# Changing a nanobody against regulator of G-protein signaling 8

The target is regulator of G-protein signaling 8 from Osteoglossocephalai, possibly just one domain of it, and the binder is a 114-residue nanobody.

Target sequence: MKTRLGCLSKKSDSYSDFSEFLPPAHDTTARWLKLSTDEVVRWSESFDHLLSHKHGLAAFRTFLKSEFSDENIEFWMACEEYKKTKSSTKLVSKANKIYQEFLDIQAPREVNIDHRTREKTKQSLEDPSPTSLNEVQAKVYSLMERDSYPRFLRSKMYKDLVSRAHARGQRRSV

Starting nanobody: QVQLQESGGGLVQAGGSLRLSCAASGSIDDIITMGWYRQAPGKQREFVAISLGSYINYAGSVKGRFTISRDNAKNTVYLQMNSLEPEDTAVYYCNVMGAFYEYWGQGTQVTVSA

In silico complex, binder last:
């Protein structure tokens, strides 16, 4: 999708970067066909860039799911939703669900954290606040940054996305 | 909430073909990936094929025999399965993801007889 919404571009160019706006609900394929080299390459510049871009996050989740190793990214996302929760009742409910699903010993989707971290998190959840999961979330983020993220960058999926973006950029060069 | 309905499974002889469909309905916003997984009895669910925009990937065991395609106007993903082998016998599950959600279908049985 190409939109003239006053988006910023690098200086001297009149072209807009692809928007971070959500695409129309019915046209996700057209959006992916228009991914630029800059967007896909930016994912390799930092893990934050990958996770903050909706197509990057979706690609990363898909890669990990195909390897049955998506528990950490799904936990991280649940923590992002948790910290945005405004209702005290929903905070308690979400905290309990997250603990049971990801953090308890032998949880169905147990993330790889040490006993001290698990106990410290359990204690912080006795009186939940929006920040109660921040420390364990940061530890799981670090695990992914050291392991899952480099694996994604070496994956066929990411390499194909880069190659397609480069081929499209070359076709559009004058 | 998104609901997924798989169809097209059934019984087929080895060497035969089937085409699976998965239609997504409900509050459909920003579906980014659609894919197929399968689970044989007593085994873990395994990846079969994924479509992420125009990016397509397959499990090695089905590459060259299976083809994934999408009709985004209908929010439907297909799996054309050719040259079926008894090892392809499984319940096949549709999966859809957006940035912040994931949904699974209830599954459709595929049985390949020798």
């Amino acid at each position: 999708m190409k939109t003239r919404l006053g988006c910023l571009s690098k200086k001297s160019d009149s072209y807009s970067d692809f928007s971070e706006f959500l695409p129309p609900a019915h046209d996700t394929t057209a959006r992916w066909l228009k991914l630029s080299t800059d967007e896909v390459v930016r994912w390799s510049e930092s893990f934050d860039h990958l996770l903050s871009h909706k197509h990057g996050l979706a690609a990363f989740r898909t890669f990990l799911k195909s390897e049955f190793s998506d528990e950490n990214i799904e936990f991280w996302m649940a923590c992002e939703e948790y910290k945005k929760t405004k209702s005290s009742t929903k905070l308690v409910s979400k905290a309990n669900k997250i603990y049971q699903e990801f953090l308890d010993i032998q949880a169905p989707r147990e993330v790889n954290i040490d006993h001290r971290t698990r106990e410290k998190t359990k204690q912080s959840l006795e009186d939940p606040s929006p920040t109660s999961l921040n420390e364990v979330q940061a530890k799981v983020y670090s695990l992914m940054e050291r392991d899952s993220y480099p694996r994604f960058l070496r994956s066929k999926m990411y390499k194909d996305l880069v190659s397609r973006a480069h081929a499209r950029g070359q076709r559009r060069s004058v | 909430q998104v609901q997924l309905q798989e169809s097209g499974g059934g019984l087929v002889q080895a060497g035969g073909s089937l085409r699976l469909s998965c239609a997504a309905s409900g509050s459909i916003d920003d579906i980014i990936t659609m894919g197929w997984y399968r689970q044989a009895p007593g085994k873990q669910r395994e990846f079969v094929a994924i479509s992420l925009g125009s990016y397509i990937n397959y499990a090695g065991s089905v590459k060259g025999r299976f083809t994934i395609s999408r009709d985004n106007a209908k929010n439907t993903v297909y799996l054309q399965m050719n040259s079926l082998e008894p090892e392809d016998t499984a319940v096949y599950y549709c999966n859809v993801m957006g940035a912040f959600y994931e949904y699974w279908g209830q599954g459709t049985q595929v049985t390949v007889s020798a």

Every structure and binding outcome here comes from a computer model, and none is measured. Residues are numbered sequentially along each chain, without an antibody numbering scheme.

The starting design sits against a helical surface using all three binding loops. In CDR1, Asp30 forms a salt bridge with target Lys54. In CDR2, Tyr55 rests on target Met157, Asp160 and Leu161. CDR3 hydrogen-bonds to target Arg61 through its backbone, and its Glu102 pairs with target Lys65. Each round changes the current lead, the best design so far, and is compared with it.

## Round 1: isoleucine 32 to valine, methionine 34 to leucine, methionine 97 to glutamine, phenylalanine 100 to tyrosine

In CDR1, Ile32 touches target Trp32 and Ala58, while Met34 has no steady partner. In CDR3, Met97 lies against target Arg61 and Thr62, and Phe100 against Leu57 and Met77.

The set is predicted to be tolerated, with no real gain, so the starting design stays. Val32 loses contact, but Leu34 reaches target Trp32, Gln97 hydrogen-bonds to Thr62 and Lys65, and Tyr100 meets Lys54 and Leu57. Gains and losses may cancel.

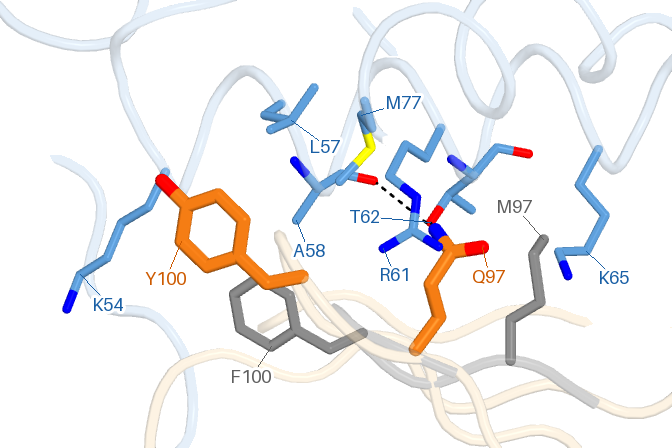
Phenylalanine 100 to tyrosine and methionine 97 to glutamine, with old side chains gray, new ones orange and target residues, including Leu57 and Arg61, blue. Only one of the repeated predictions is pictured each time, with dashes for its possible hydrogen bonds; the description keeps to bonds found in a majority of the models.

## Round 2: serine 54 to asparagine, asparagine 57 to lysine, methionine 97 to arginine, tyrosine 101 to phenylalanine

In CDR2, Ser54 grazes target Trp32 and Arg164, and Asn57 grazes Lys156. The binder's Met97 and Tyr101 both engage target Arg61, the latter through its backbone.

The variant underperforms in silico and is dropped. The model cannot place it confidently. Positive charges near target Lys156 and Arg61 could be repelled, though no single change can be blamed.

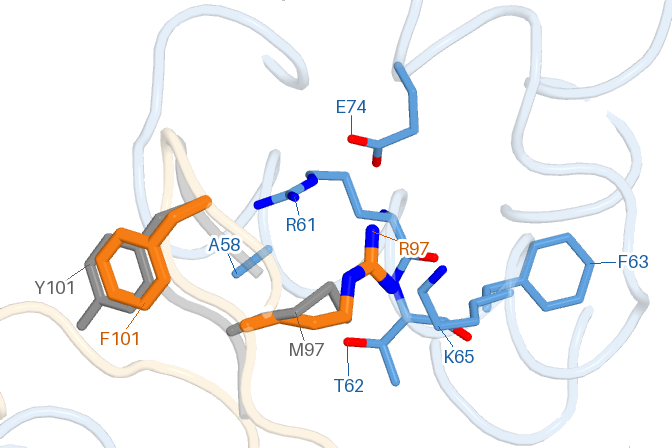
Methionine 97 to arginine and tyrosine 101 to phenylalanine, laid onto the earlier pose near target Arg61, Thr62 and Lys65.

## Round 3: serine 54 to glycine, phenylalanine 100 to tyrosine

Ser54 sits lightly against target Trp32 and Arg164, and Phe100 contacts Leu57 and Met77.

The modelled interaction gets stronger, and this becomes the current lead. Gly54 still brushes target Arg164, Tyr100 keeps Leu57, and the binder's Thr33 settles against target Thr62 as the pose shifts. Glycine may let CDR2 relax, but the two changes share the credit.

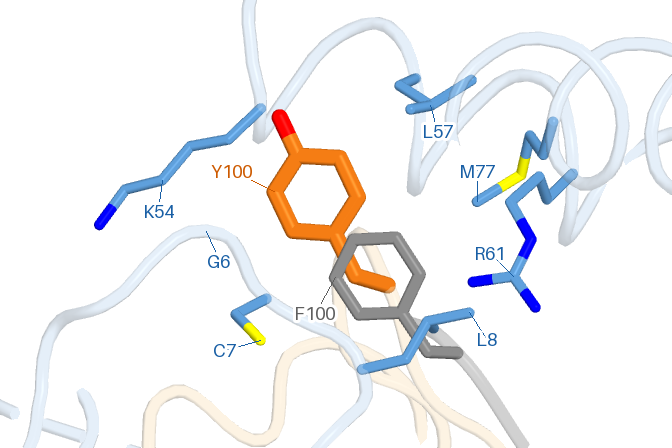
Phenylalanine 100 to tyrosine near target Lys54, Leu57 and Met77.

## Round 4: tyrosine 101 to glycine

In the current lead, Tyr101 only skims target Arg61.

The change is predicted to be very damaging and is discarded. Gly101 has no steady contact, and two hydrogen bonds disappear, from binder Thr33 to target Thr62 and from the Ala99 backbone to target Arg61. In this version of CDR3, tyrosine may support the loop's shape.

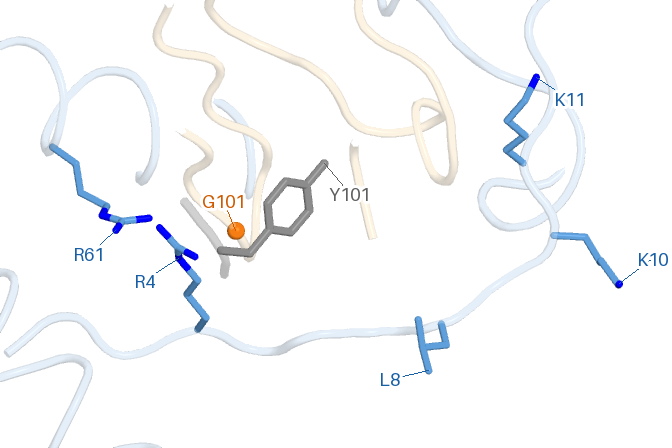
Tyrosine 101 to glycine near target Arg61.

## Round 5: leucine 52 to glutamine, glycine 53 to leucine

In CDR2, Leu52 nestles against target Ala59, Thr62 and Leu161, while Gly53 has no regular partner.

The pair is less likely to bind, by the model, and the lead holds. Leu53 reaches target Trp32, Leu161 and Arg164, but Gln52 loses Leu161, and packing on Thr62, Lys65 and Ser66 is lost elsewhere. A polar amide may suit this largely hydrophobic patch poorly.

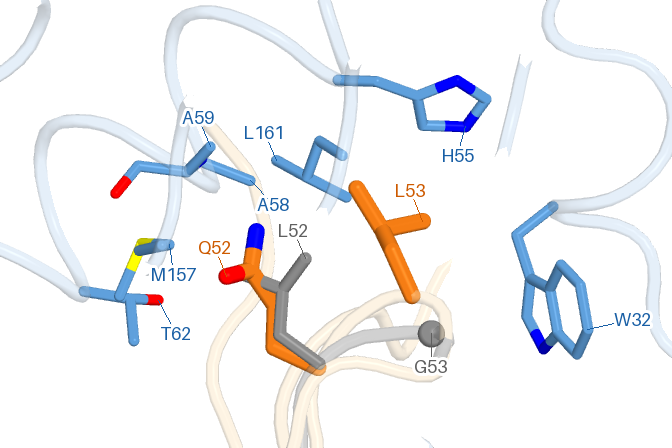
Leucine 52 to glutamine and glycine 53 to leucine near target Trp32, Ala59 and Leu161, with the old binder laid onto the new pose.

## Round 6: glycine 98 to threonine

The backbone of Gly98, in CDR3, hydrogen-bonds to target Arg61.

This change is predicted to destabilize the complex severely and is not kept. No reliable pose emerges. Branched threonine allows fewer backbone shapes than glycine, which may strain the loop with its present neighbours.

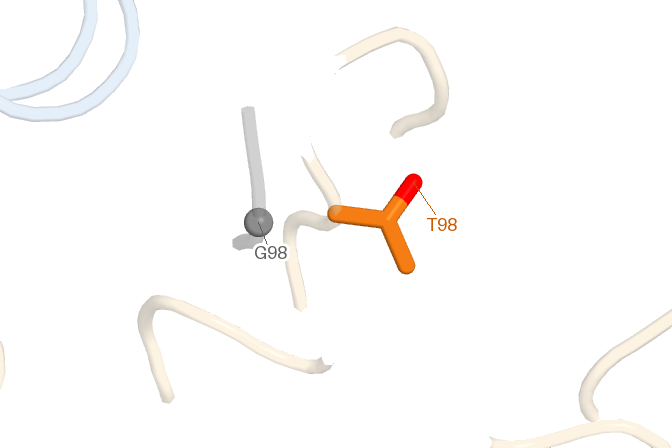
Glycine 98 to threonine, with no target residue close enough to be drawn.

## Round 7: aspartate 29 to proline, alanine 99 to leucine, tyrosine 100 to serine, tyrosine 101 to proline

Asp29 in CDR1 has no steady contact. Ala99 touches target Lys54 and bonds to Arg61 through its backbone, Tyr100 rests on target Leu57, and Tyr101 skims Arg61.

The modelled interaction is about as strong as before, so the lead stays. Neither proline holds a contact, but the backbones of Leu99 and Ser100 both bond to target Arg61. That site seems to accept varied side chains if the backbone can reach it.

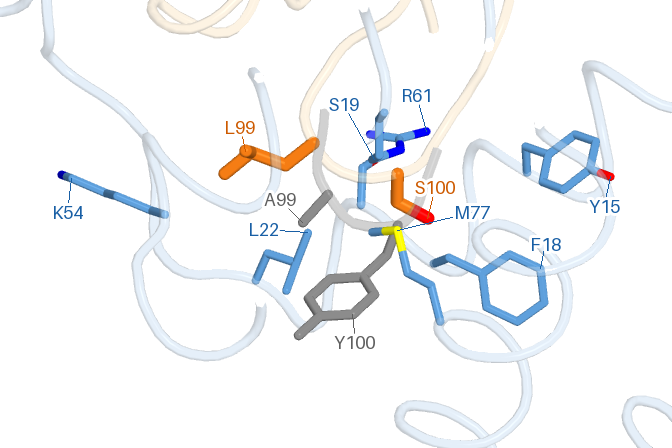
Alanine 99 to leucine and tyrosine 100 to serine near target Lys54, Arg61 and Met77.

## Round 8: glycine 54 to aspartate

Gly54 lies just within reach of target Arg164.

The change is predicted to be tolerated without an advantage, and is not adopted. Asp54 adds packing, a backbone hydrogen bond and a salt bridge with that arginine. The cost of stripping water from the charges may offset their attraction.

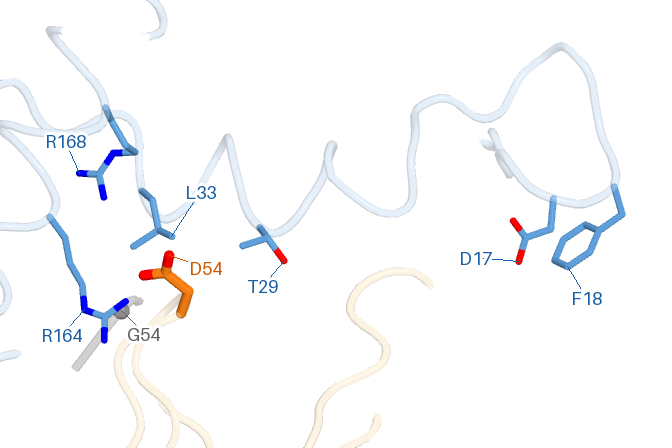
Glycine 54 to aspartate near target Arg164 and Arg168.

## Round 9: isoleucine 28 to threonine, glycine 53 to leucine, glycine 98 to threonine, tyrosine 101 to glycine

Ile28 in CDR1 and Gly53 have no steady partners. Gly98 bonds to target Arg61 through its backbone, and Tyr101 skims the same residue.

The combination outperforms the lead in silico and replaces it. Thr28 stays free, Leu53 packs against target His55, and the backbones of Thr98 and Gly101 both bond to Arg61, although the binder's Asp30 loses its salt bridge. Each CDR3 change was very damaging alone in the model. Perhaps glycine at 101 restores flexibility lost at 98, though the other changes may also contribute.

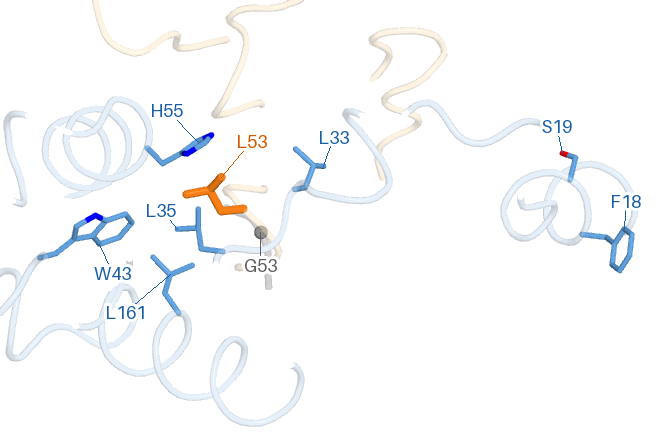
Glycine 53 to leucine near target Leu35, His55 and Leu161.

## Round 10: leucine 52 to isoleucine, leucine 53 to alanine, methionine 97 to tyrosine, glycine 101 to threonine

Leu52 contacts target Ala59, Thr62 and Met157, and Leu53 contacts His55. Met97 lies on target Arg61 and Thr62, while the Gly101 backbone bonds to Arg61.

The modelled interaction gets much weaker, and the lead stands. With no trustworthy pose, the cause is uncertain. Reduced CDR2 packing and a stiffer, bulkier CDR3 are both plausible.

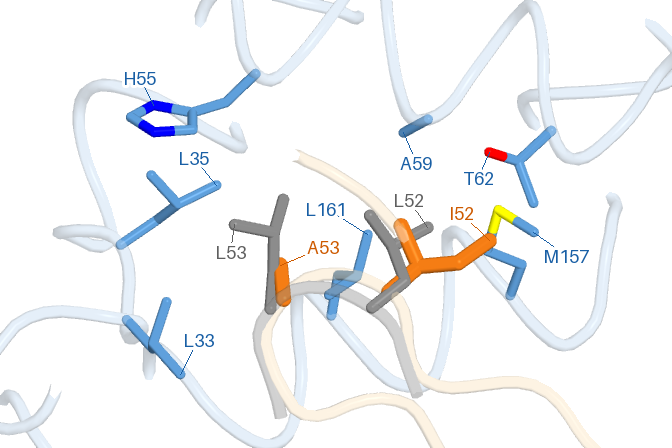
Leucine 53 to alanine and leucine 52 to isoleucine, laid onto the earlier pose near target His55, Ala59 and Met157.

## Round 11: threonine 33 to valine

Thr33, in CDR1, hydrogen-bonds to target Thr62.

The change is predicted to be advantageous and joins the lead. Val33 gives up that bond and only brushes target Ala58 and Thr62, so the contacts do not explain the gain. Replacing a hydroxyl with a methyl may make this position easier to bury.

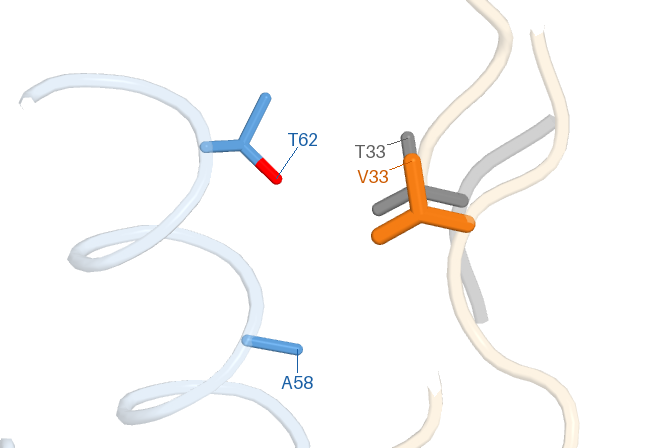
Threonine 33 to valine beside target Ala58 and Thr62.

## Round 12: tyrosine 55 to aspartate

The binder's Tyr55 lies against target Met157 and Asp160.

The variant is far less likely to bind, by the model, and is set aside. It has no dependable pose. Aspartate removes the ring's packing surface and probably brings like charge near target Asp160.

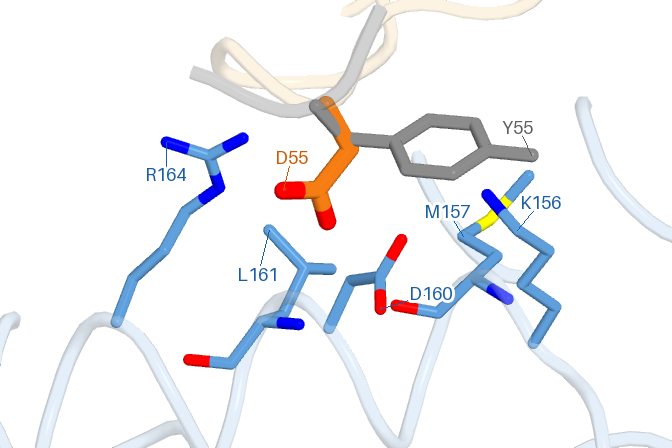
Tyrosine 55 to aspartate, laid onto the earlier pose near target Met157 and Asp160.

## Round 13: isoleucine 32 to glycine

Ile32 now fits against target Lys54, His55 and Ala58.

The change is predicted to destabilize the complex greatly, so isoleucine stays. Gly32 keeps only a faint contact with target His55, suggesting that this patch needs a hydrophobic side chain to cover it.

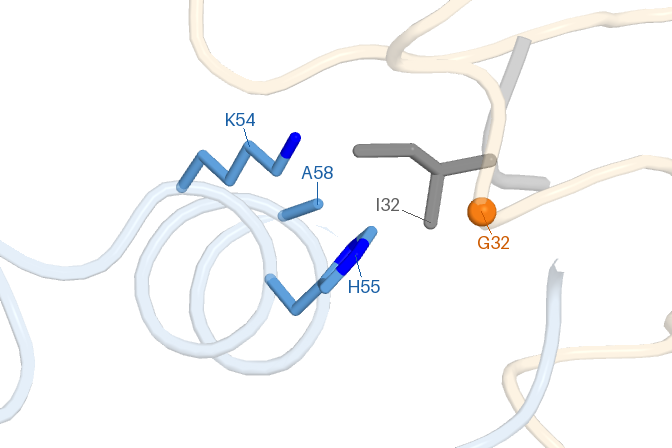
Isoleucine 32 to glycine beside target Lys54, His55 and Ala58.

## Round 14: leucine 53 to phenylalanine, glutamate 102 to aspartate

Leu53 rests on target His55, and Glu102 forms a salt bridge with target Lys65.

The pair underperforms badly in silico and is dropped. Phe53 adds contacts with target Trp32, Leu35, Leu161 and Arg164, and Asp102 keeps the salt bridge, but binder Gly54 loses a backbone bond to Arg164. The larger ring may displace CDR2, or the shorter acid may pull on CDR3.

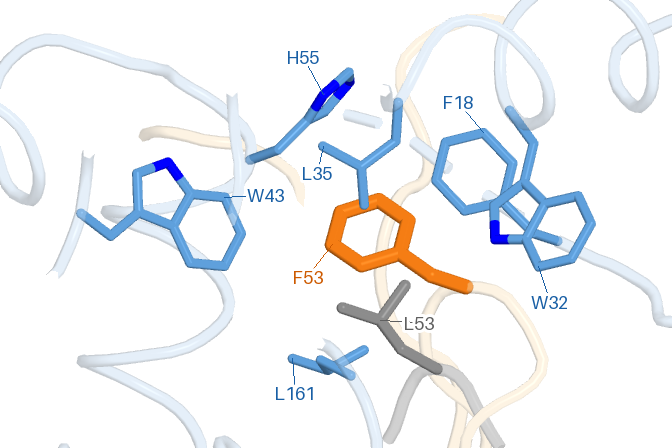
Leucine 53 to phenylalanine among target Trp32, Leu35, His55 and Leu161.

## Round 15: tyrosine 55 to arginine

Tyr55 still covers target Met157 and Asp160.

This change is predicted to be highly damaging, and tyrosine remains. Arginine could in principle pair with target Asp160, yet the model finds no convincing pose. Since both charges fare poorly here, the uncharged ring is probably what matters.

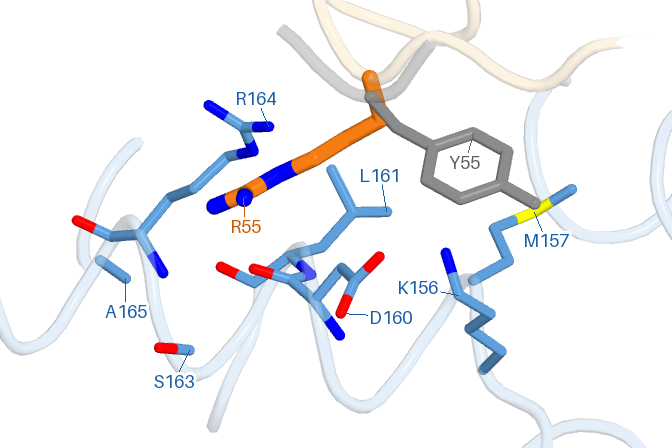
Tyrosine 55 to arginine, laid onto the earlier pose near target Met157, Asp160 and Arg164.

## Round 16: leucine 53 to glycine, glycine 101 to alanine

Leu53 touches target His55, and the Gly101 backbone bonds to target Arg61.

The modelled interaction weakens sharply, and neither change is kept. Gly53 leaves target His55, Ala101 merely grazes Arg61, and binder Gly54 loses its bond to Arg164. Both loops appear to lose their hold, so either change could be responsible.

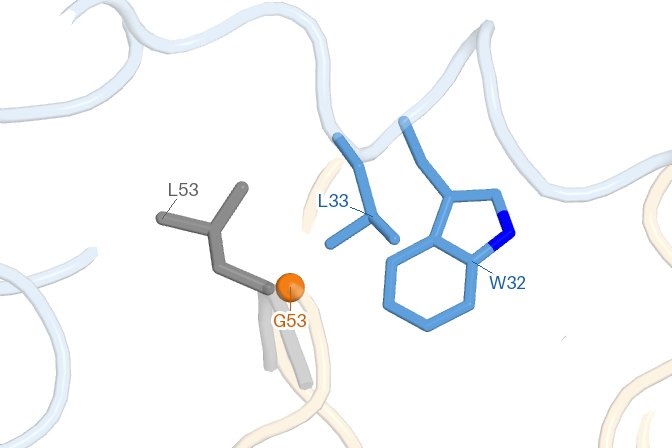
Leucine 53 to glycine near target Trp32 and Leu33, with the old binder laid onto the new pose.

## The final design

The best design is the lead from round 11, which far outperforms the start in silico and has a confidently predicted interface. It carries Thr28, Val33, Leu53, Gly54, Thr98, Tyr100 and Gly101.

Final nanobody: QVQLQESGGGLVQAGGSLRLSCAASGSTDDIIVMGWYRQAPGKQREFVAISLLGYINYAGSVKGRFTISRDNAKNTVYLQMNSLEPEDTAVYYCNVMTAYGEYWGQGTQVTVSA

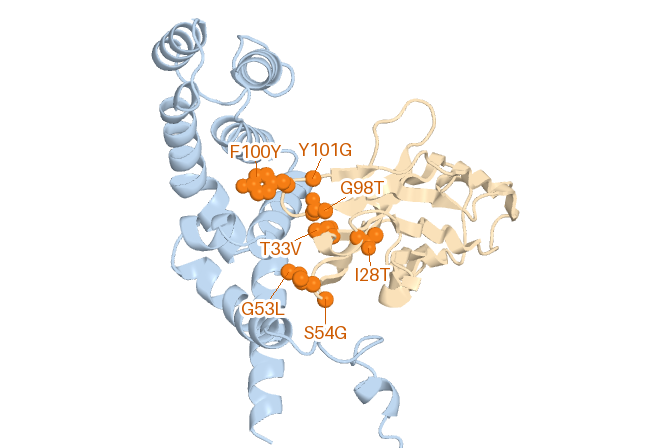
The final complex, with the target pale blue, the binder pale orange and side chains that differ from the start as orange spheres.

## What this target wants from a binder

The predictions favor a CDR3 that offers its backbone to target Arg61, here through Thr98, Ala99 and Gly101. Beside these, the binder's Met97 packs on Arg61, its Tyr100 covers target Leu57, Met77 and Glu81, and its Asn95 and Glu102 hold target Lys65.

They also favor hydrophobic cover from the other loops: Ile32 on target Lys54, His55 and Ala58, valine at 33, Leu52 on target Ala59, Thr62 and Met157, and an aromatic Tyr55 on target Met157 and Asp160. Leu53 and Gly54 suit the final pose, reaching target His55 and Arg164 respectively.

The model argues against charge at binder position 55, glycine at 32, and introducing Thr98 or Gly101 alone. Extra contacts or salt bridges do not guarantee a predicted gain, so each change is best judged together with the rest of its loop.